Biochemist: The target is MntR, a manganese-responsive transcriptional regulator from Pseudomonadota, and the binder is a nanobody.

Target sequence: MAEDYVELIADLIHQYGEARPVDIAERFGVRAPTVTKTLNRLAREGLITREKYRSVFLTEAGRTLAQECRRRHEIVLRFLIRLGLDPETAERDAEGIEHHVSEQTLALFESYANRP

Starting nanobody: QVQLVESGGGLVQAGGSLRLSCAASRRTDGIYYMAWFRQAPGKEREFVAKIYTSLGIATYGDSVKGRFTISRDNAEYLVYLQMDSLKPEDTAVYYCAASVFRFGSRSEGDYDYWGQGTQVTVSS

Structure prediction before any mutation:
């Protein structure tokens, strides 16, 4: 989804100095046309920019989304650990939950994780 | 981009303790996991421990659980491996590793950066 793409693009830029469609395709295990369709949609939504022959860049909106995704991931992960899940199960379940809960729910997760 | 340097290895008698350190460059703000692996002569590289750096959440390999502790000092960009109750079978080269992707695993293939290793030898 858009969240997964902007997170990966941010990570690739940080690690390698650029994010290329071929690297995105390899990391997600999907074919180049699928990546191209998704990148074109993200560009129309104002989350990325791209040019001919070019690496992909996050816009300010794209960077904001990537940062929000990291925040949501860590809140859910902390909550699940506090509930008693082993770390590896918590990692997988946080990935499955973090984009599907309201801000109200996240606030409750965070409040619970912060209890003494 | 990220440089990892291990230190603290050495010779120790069985039952003893050692503390390994891994210094990461100041560009660690994009690192989700740091980990320790080890490789004994003639054996495959084995997962030892990992830590989710921003939250300090640790996972251990079965052979070291209860004896080893991974921890971090974010102010110094350091990760430690405290090794207690050492056994001769803990003898290995210990490697520090880092992953810049949010899903870290016990597999060495998921780690992007590696140190050069530090030798730990446990004599009986």
């Amino acid at each position: 989804m858009a969240e997964d793409y902007v997170e990966l693009i941010a990570d690739l830029i940080h690690q390698y100095g650029e994010a290329r469609p071929v690297d995105i395709a390899e990391r997600f295990g999907v074919r180049a046309p699928t990546v191209t369709k998704t990148l074109n949609r993200l560009a129309r939504e104002g989350l990325i920019t791209r040019e001919k022959y070019r690496s992909v860049f996050l816009t300010e909106a794209g960077r904001t989304l990537a940062q929000e995704c990291r925040r949501r991931h860590e809140i859910v992960l902390r909550f699940l650990i506090r509930l008693g899940l082993d770390p590896e199960t918590a990692e997988r379940d946080a990935e499955g939950i973090e984009h599907h809960v309201s801000e109200q729910t996240l606030a409750l997760f965070e409040s619970y994780a912060n209890r003494p | 981009q990220v440089q990892l340097v291990e230190s603290g290895g050495g010779l120790v008698q069985a039952g003893g303790s050692l503390r390994l350190s891994c210094a990461a460059s100041r560009r660690t703000d994009g690192i989700y996991y740091m980990a320790w692996f080890r490789q004994a002569p003639g054996k495959e590289r084995e997962f030892v421990a990992k830590i989710y750096t921003s939250l300090g959440i640790a996972t251990y390999g079965d052979s070291v659980k209860g004896r080893f502790t991974i921890s971090r000092d974010n102010a110094e960009y350091l990760v430690y491996l405290q090794m207690d109750s050492l056994k001769p079978e803990d003898t290995a080269v210990y490697y520090c590793a880092a992953s810049v992707f949010r899903f870290g695993s016990r597999s060495e293939g998921d780690y992007d950066y590696w140190g050069q290793g530090t030798q730990v030898t446990v004599s009986s």

Where does the nanobody sit?

Structural biologist: On a helical surface rich in acidic residues. Its CDR2 loop lies near the target's Glu74 and Leu77, while CDR3 reaches toward Leu8 and Gln15. Numbering is sequential along each chain, not an antibody scheme. All the structures and outcomes here are computed, and none has been checked by experiment.

Biochemist: Each trial mutates the nanobody and compares it with the parent, the best design so far. What does p.Thr59Ile do in CDR2?

Structural biologist: It underperforms in silico. Thr59 rests against the target's Glu88, and isoleucine replaces its hydroxyl with more hydrocarbon. The variant has no reliable predicted placement on the target, so its contacts cannot tell us why. The parent stays.

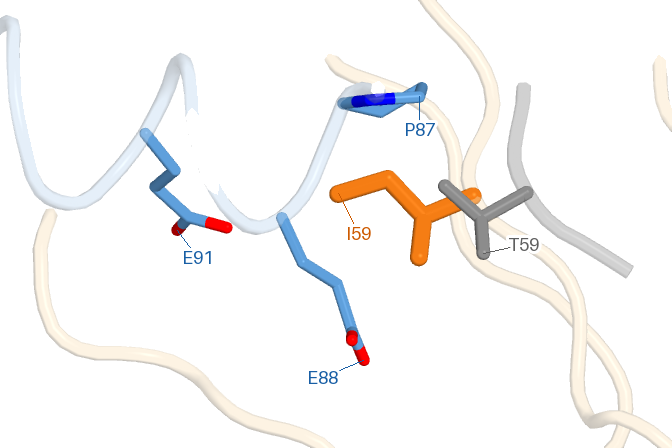
The p.Thr59Ile mutation near Pro87, Glu88 and Glu91, with the old side chain gray, the new one orange and target residues blue. In every panel, a dashed line is a polar contact in that particular model; the description keeps to bonds found in a majority of the models.

Biochemist: What about p.Tyr33Val in CDR1 with p.Tyr52Arg in CDR2?

Structural biologist: The predicted effect is negative, and both are dropped. Tyr33 hydrogen-bonds to the target's Glu91, while Tyr52 lies against His73, Glu74 and Leu77 and hydrogen-bonds to Glu74. Without the two rings, no dependable complex emerges, though either loss could be responsible.

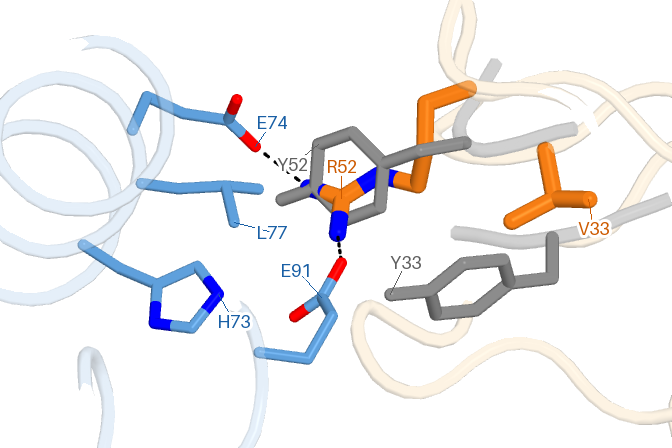
The p.Tyr52Arg and p.Tyr33Val mutations with target His73, Glu74, Leu77 and Glu91.

Biochemist: And p.Asp29Thr with p.Tyr33Ser, both in CDR1?

Structural biologist: This pair underperforms in silico and is set aside. In the parent, the backbone of Asp29 hydrogen-bonds to the target's Arg70. Serine at 33 keeps a hydroxyl but is probably too short to reach Glu91. The variant's placement is uncertain, and the two effects cannot be separated.

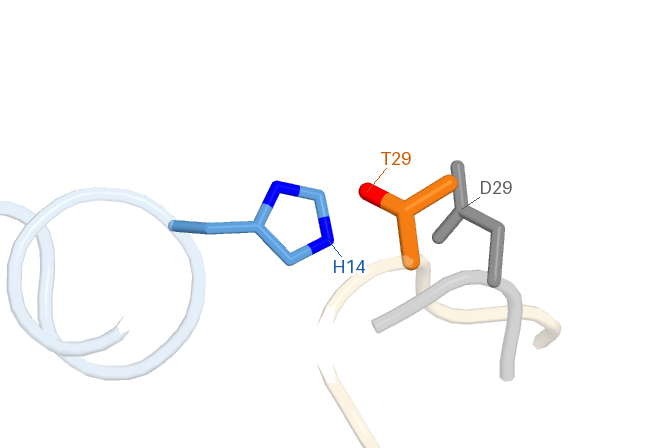
The p.Asp29Thr mutation beside target His14.

Biochemist: How does p.Ser105Pro fare in CDR3?

Structural biologist: It outperforms the parent in silico and is carried forward. Neither serine nor proline makes a lasting contact here, but the neighbours change. The binder's Phe101 gains contact with the target's Leu12, Phe103 meets Phe28, and Arg102 hydrogen-bonds to His73, while Tyr113 loses its hydrogen bond to the Gln15 backbone. Proline restricts the backbone, so it may hold the loop in a shape that suits this surface.

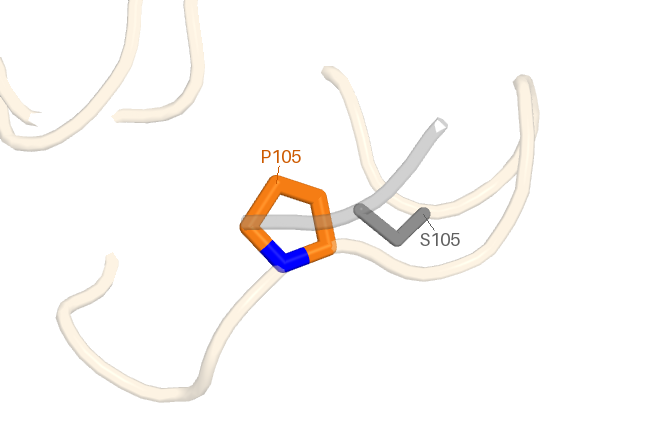
The p.Ser105Pro mutation, with no target residue close enough to be drawn.

Biochemist: What happens with p.Tyr33Asn alone?

Structural biologist: The predicted effect is strongly negative, so tyrosine stays. Asparagine can hydrogen-bond, but it lacks the reach and broad ring that Tyr33 presents to the target's Glu91, and the variant finds no clear position. Valine, serine and asparagine are all smaller, which suggests that size matters here.

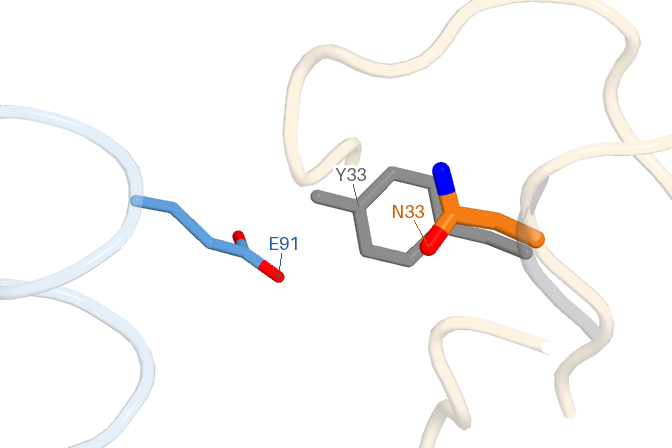
The p.Tyr33Asn mutation beside target Glu91.

Biochemist: And its neighbour, with p.Tyr32Ile?

Structural biologist: That underperforms by a wide margin in silico and is discarded. In this parent, Tyr32 touches the target's Asp11 and Arg70 and hydrogen-bonds to Asp11. Isoleucine has neither ring nor hydroxyl, so it plausibly fits poorly between charged residues. No trustworthy complex is predicted.

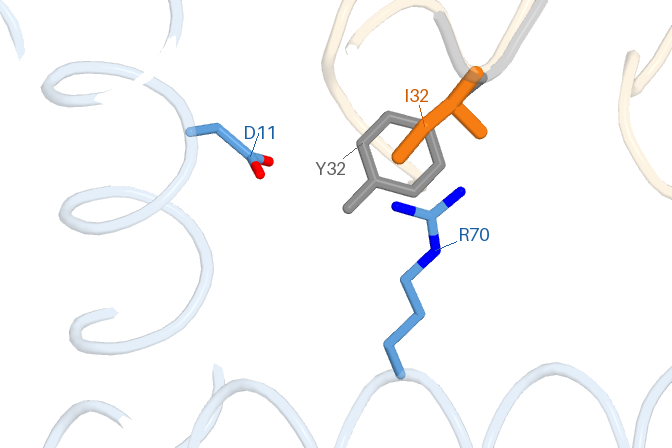
The p.Tyr32Ile mutation with target Asp11 and Arg70.

Biochemist: Back in CDR2, what does p.Tyr52Asp give?

Structural biologist: A large negative predicted effect, leaving the parent unchanged. Tyr52 covers the target's Leu77 and hydrogen-bonds to Glu74. Aspartate would expose the leucine and bring like charges together, and the variant's placement is unresolved. Arginine also fared poorly here, albeit in a pair, so the missing ring may matter as well as charge.

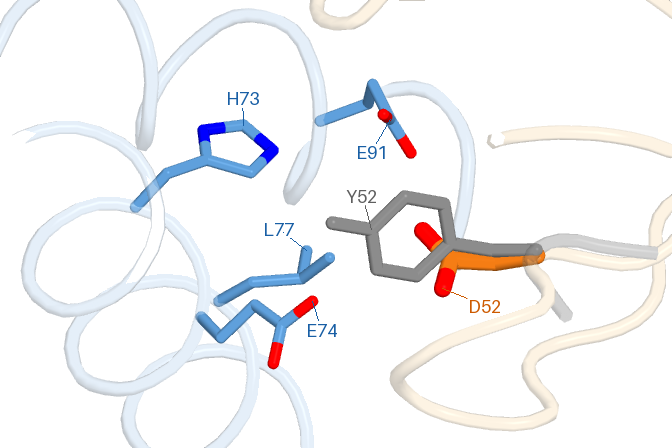
The p.Tyr52Asp variant laid onto the parent's pose, with target His73, Glu74, Leu77 and Glu91.

Biochemist: How about p.Leu55Glu in the same loop?

Structural biologist: In silico it underperforms badly, and leucine is retained. Leu55 nestles against the target's Glu74, Leu77 and Arg78. Glutamate could in principle pair with Arg78, but no credible arrangement appears. A charge beside Leu77 and Glu74 probably costs more than that pairing offers.

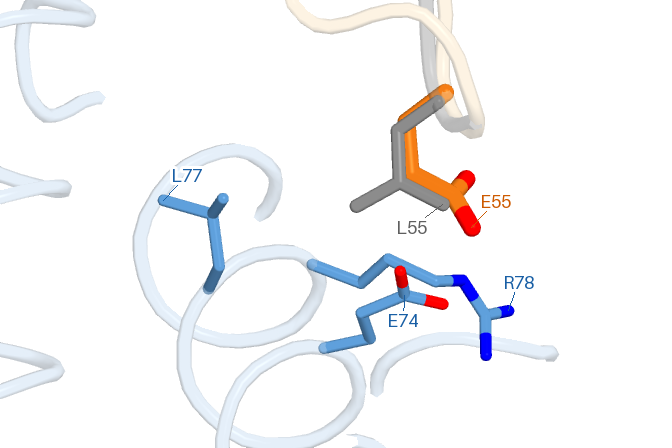
The p.Leu55Glu variant laid onto the parent's pose, with target Glu74, Leu77 and Arg78.

Biochemist: What of p.Lys50Leu in CDR2 with p.Tyr113Trp in CDR3?

Structural biologist: Together they have a strongly negative predicted effect, and neither is kept. Lys50 only grazes the target's Glu88 in this parent, while Tyr113 touches and hydrogen-bonds to Gln15. Removing a positive charge near acidic residues could hurt, as could the bulkier ring. With no reliable model of the complex, the cause stays open.

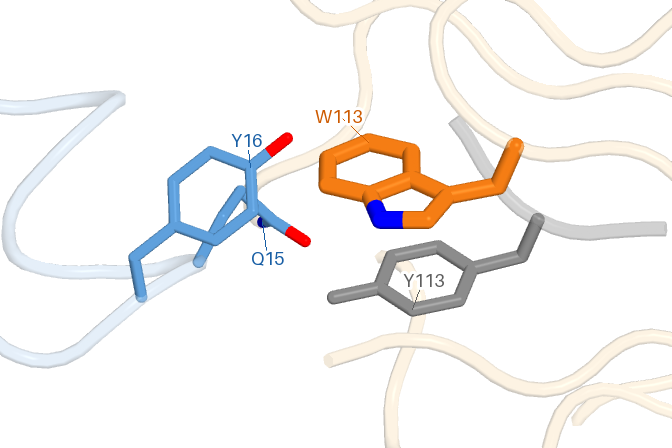
The p.Tyr113Trp mutation with target Gln15 and Tyr16.

Biochemist: What if p.Thr59Ile comes with p.Phe103Leu in CDR3?

Structural biologist: The pair outperforms in silico and becomes the parent. Where threonine touched only the target's Glu88, Ile59 spans Pro87, Glu88 and Glu91. Leu103 keeps phenylalanine's contacts with Asp4 and Phe28 but lets go of Leu8. The binder's Tyr32 gains a hydrogen bond to Arg70, and Arg102 loses its salt bridge to Asp4 while its backbone bonds to Asp11. Since p.Thr59Ile alone was unfavorable earlier, the difference may come from Leu103, the Pro105 background or the combination.

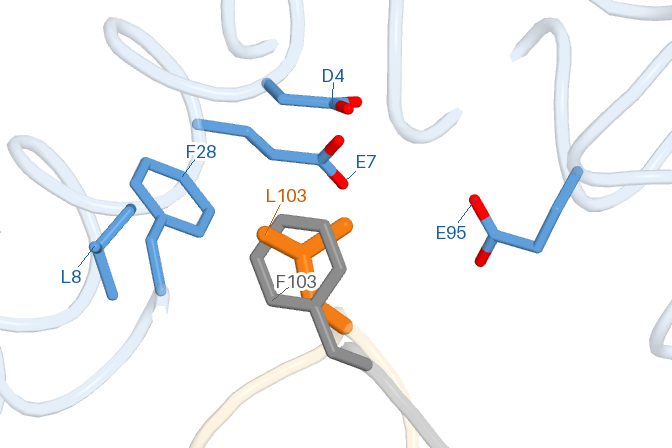
The p.Phe103Leu mutation with target Asp4, Glu7, Leu8, Phe28 and Glu95.

Biochemist: What does p.Val100Ile do in CDR3?

Structural biologist: It underperforms in silico, so valine remains. Val100 leans on the target's Gln15, and the longer isoleucine reaches Tyr16 as well. The contacts do not explain the decline, a reminder that touching more of the target need not help.

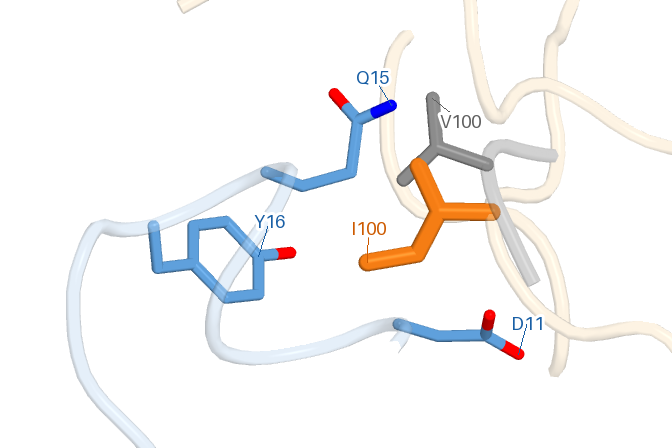
The p.Val100Ile mutation with target Asp11, Gln15 and Tyr16.

Biochemist: And p.Tyr32His in CDR1?

Structural biologist: The predicted effect is large and negative, and the mutation is rejected. Tyr32 now hydrogen-bonds to the target's Arg70. Histidine is aromatic and polar but shorter, and this variant has no well-defined placement. Together with the isoleucine result, that suggests tyrosine's length and hydroxyl both count.

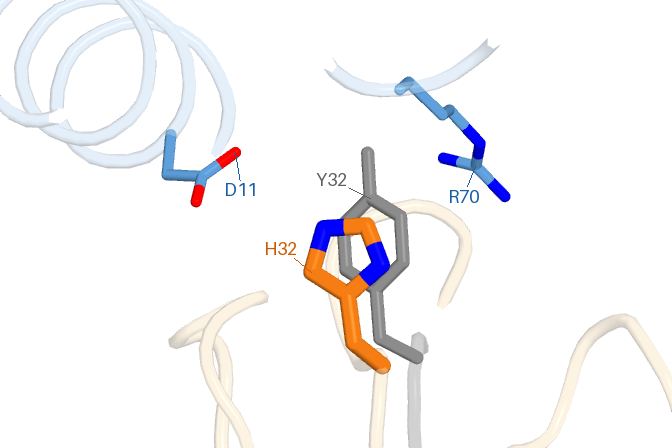
The p.Tyr32His mutation with target Asp11 and Arg70.

Biochemist: How does p.Val100Ile do alongside p.Arg102His, also in CDR3?

Structural biologist: The combination underperforms in silico and is not kept. Ile100 extends from the target's Gln15 to Leu12 and Tyr16. Arg102 forms salt bridges with Glu7, Glu95 and Glu98, whereas His102 only hydrogen-bonds to Glu7 and touches it and His73. The loop also shifts, with the binder's Leu103 leaving Asp4 and Phe28 for Glu95. The lost salt bridges may matter, but Ile100 is unfavorable by itself, so histidine cannot be singled out.

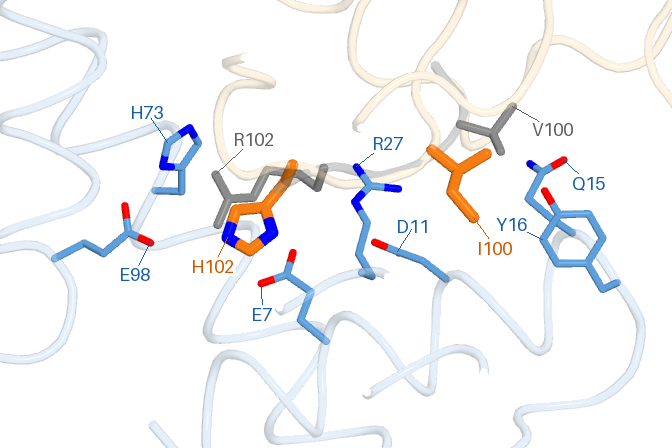
The p.Arg102His and p.Val100Ile mutations with target residues including Glu7, Gln15, Tyr16, His73 and Glu98.

Biochemist: What about p.Gly104Ile, further along that loop?

Structural biologist: Its predicted effect is positive, and it joins the parent. Glycine makes no persistent contact, while Ile104 lies against the target's Glu91 and Glu95, presumably along their hydrocarbon stems. Meanwhile the binder's Tyr33 loses contact with Glu91, and Tyr32 loses its hydrogen bond to Arg70. Filling this space seems to outweigh those losses.

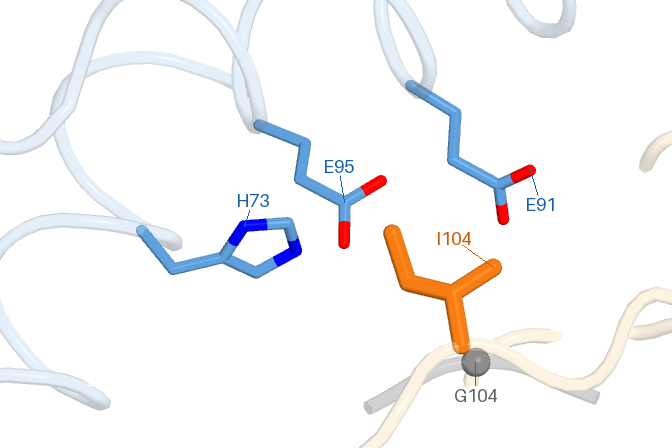
The p.Gly104Ile mutation with target His73, Glu91 and Glu95.

Biochemist: And p.Ile57Val in CDR2 with p.Arg102His?

Structural biologist: This design outperforms the parent in silico, and both mutations are carried forward. Val57 keeps the contact with the target's Leu77 and exchanges Ile81 for Pro87. In this parent, Arg102 has moved to a salt bridge with Asp11 and a hydrogen bond to the Ala66 backbone. His102 instead sits among Glu7, Asp11 and Arg70, hydrogen-bonding to the latter two and keeping the backbone bond to Asp11. The binder's Gly30 backbone gains a bond to Gln15, and Tyr32 leaves Arg70. Histidine can donate and accept hydrogen bonds, which may suit this mixed-charge spot, though neither mutation is isolated.

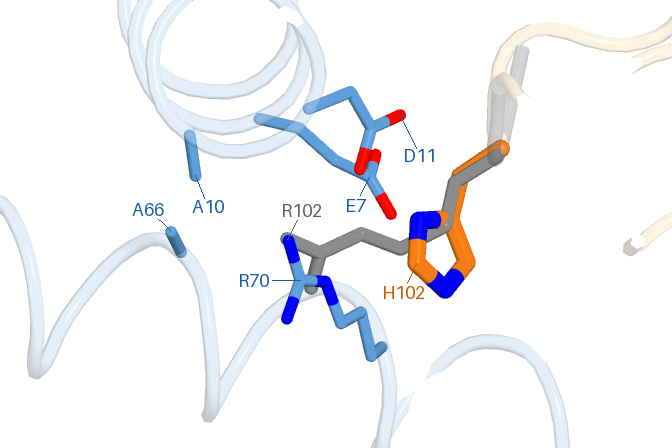
The p.Arg102His mutation with target Glu7, Ala10, Asp11, Ala66 and Arg70.

Biochemist: What comes of p.Tyr32Lys in CDR1 with p.Phe101Gln in CDR3?

Structural biologist: They underperform severely in silico, so the parent stands. Tyr32 now only brushes the target, but Phe101 is surrounded by its Leu8, Asp11, Leu12, Tyr16 and Arg27. Polar glutamine probably fills that partly hydrophobic patch poorly, and no convincing complex forms. Still, the other Tyr32 replacements were also unfavorable, so either mutation may contribute.

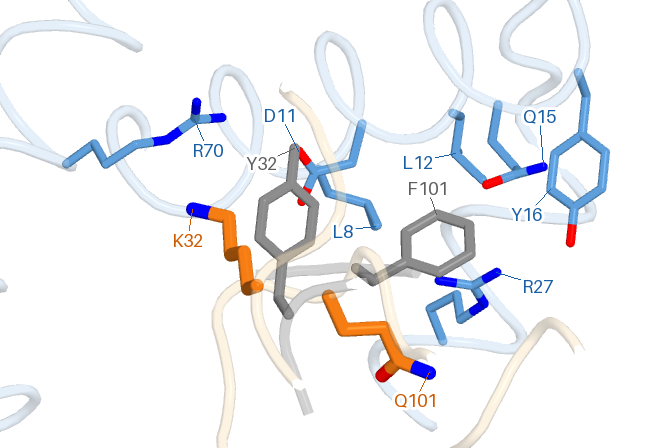
The p.Phe101Gln and p.Tyr32Lys mutations with target residues including Leu8, Leu12, Tyr16, Arg27 and Arg70.

Biochemist: Which design is best overall?

Structural biologist: The one carrying p.Ile57Val, p.Thr59Ile, p.Arg102His, p.Phe103Leu, p.Gly104Ile and p.Ser105Pro. It far outperforms the starting nanobody in silico, with a well-defined predicted interface.

Final sequence: QVQLVESGGGLVQAGGSLRLSCAASRRTDGIYYMAWFRQAPGKEREFVAKIYTSLGVAIYGDSVKGRFTISRDNAEYLVYLQMDSLKPEDTAVYYCAASVFHLIPRSEGDYDYWGQGTQVTVSS

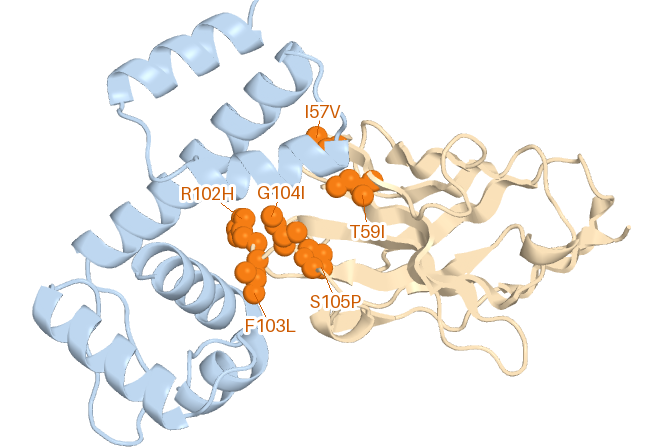
The whole final complex, with the target pale blue, the binder pale orange and side chains that differ from the start as orange spheres.

Biochemist: So what does this target want from a binder?

Structural biologist: The predictions favor hydrophobic cover edged with polar contacts. In CDR2, that means Tyr52 and Leu55 over the target's Leu77, with Tyr52 and Ser54 hydrogen-bonding to Glu74, and aliphatic residues at 57 and 59 near Pro87. In CDR3, they favor compact Val100 against Gln15, aromatic Phe101 by Leu8 and Leu12, hydrogen-bonding His102 between Asp11 and Arg70, Leu103 by Phe28, Ile104 along Glu91 and Glu95, and proline at 105. The binder's Lys50, Arg106 and Asp112 add modelled salt bridges to Glu91, Glu95 and Arg27, respectively.

They disfavor acidic side chains at 52 or 55, isoleucine at 100, and replacing Tyr32 or Tyr33, although those replacements mostly came while the tyrosines still had firm contacts. Ile59 and His102 appear favorable only in certain combinations, so each is best judged together with its surroundings.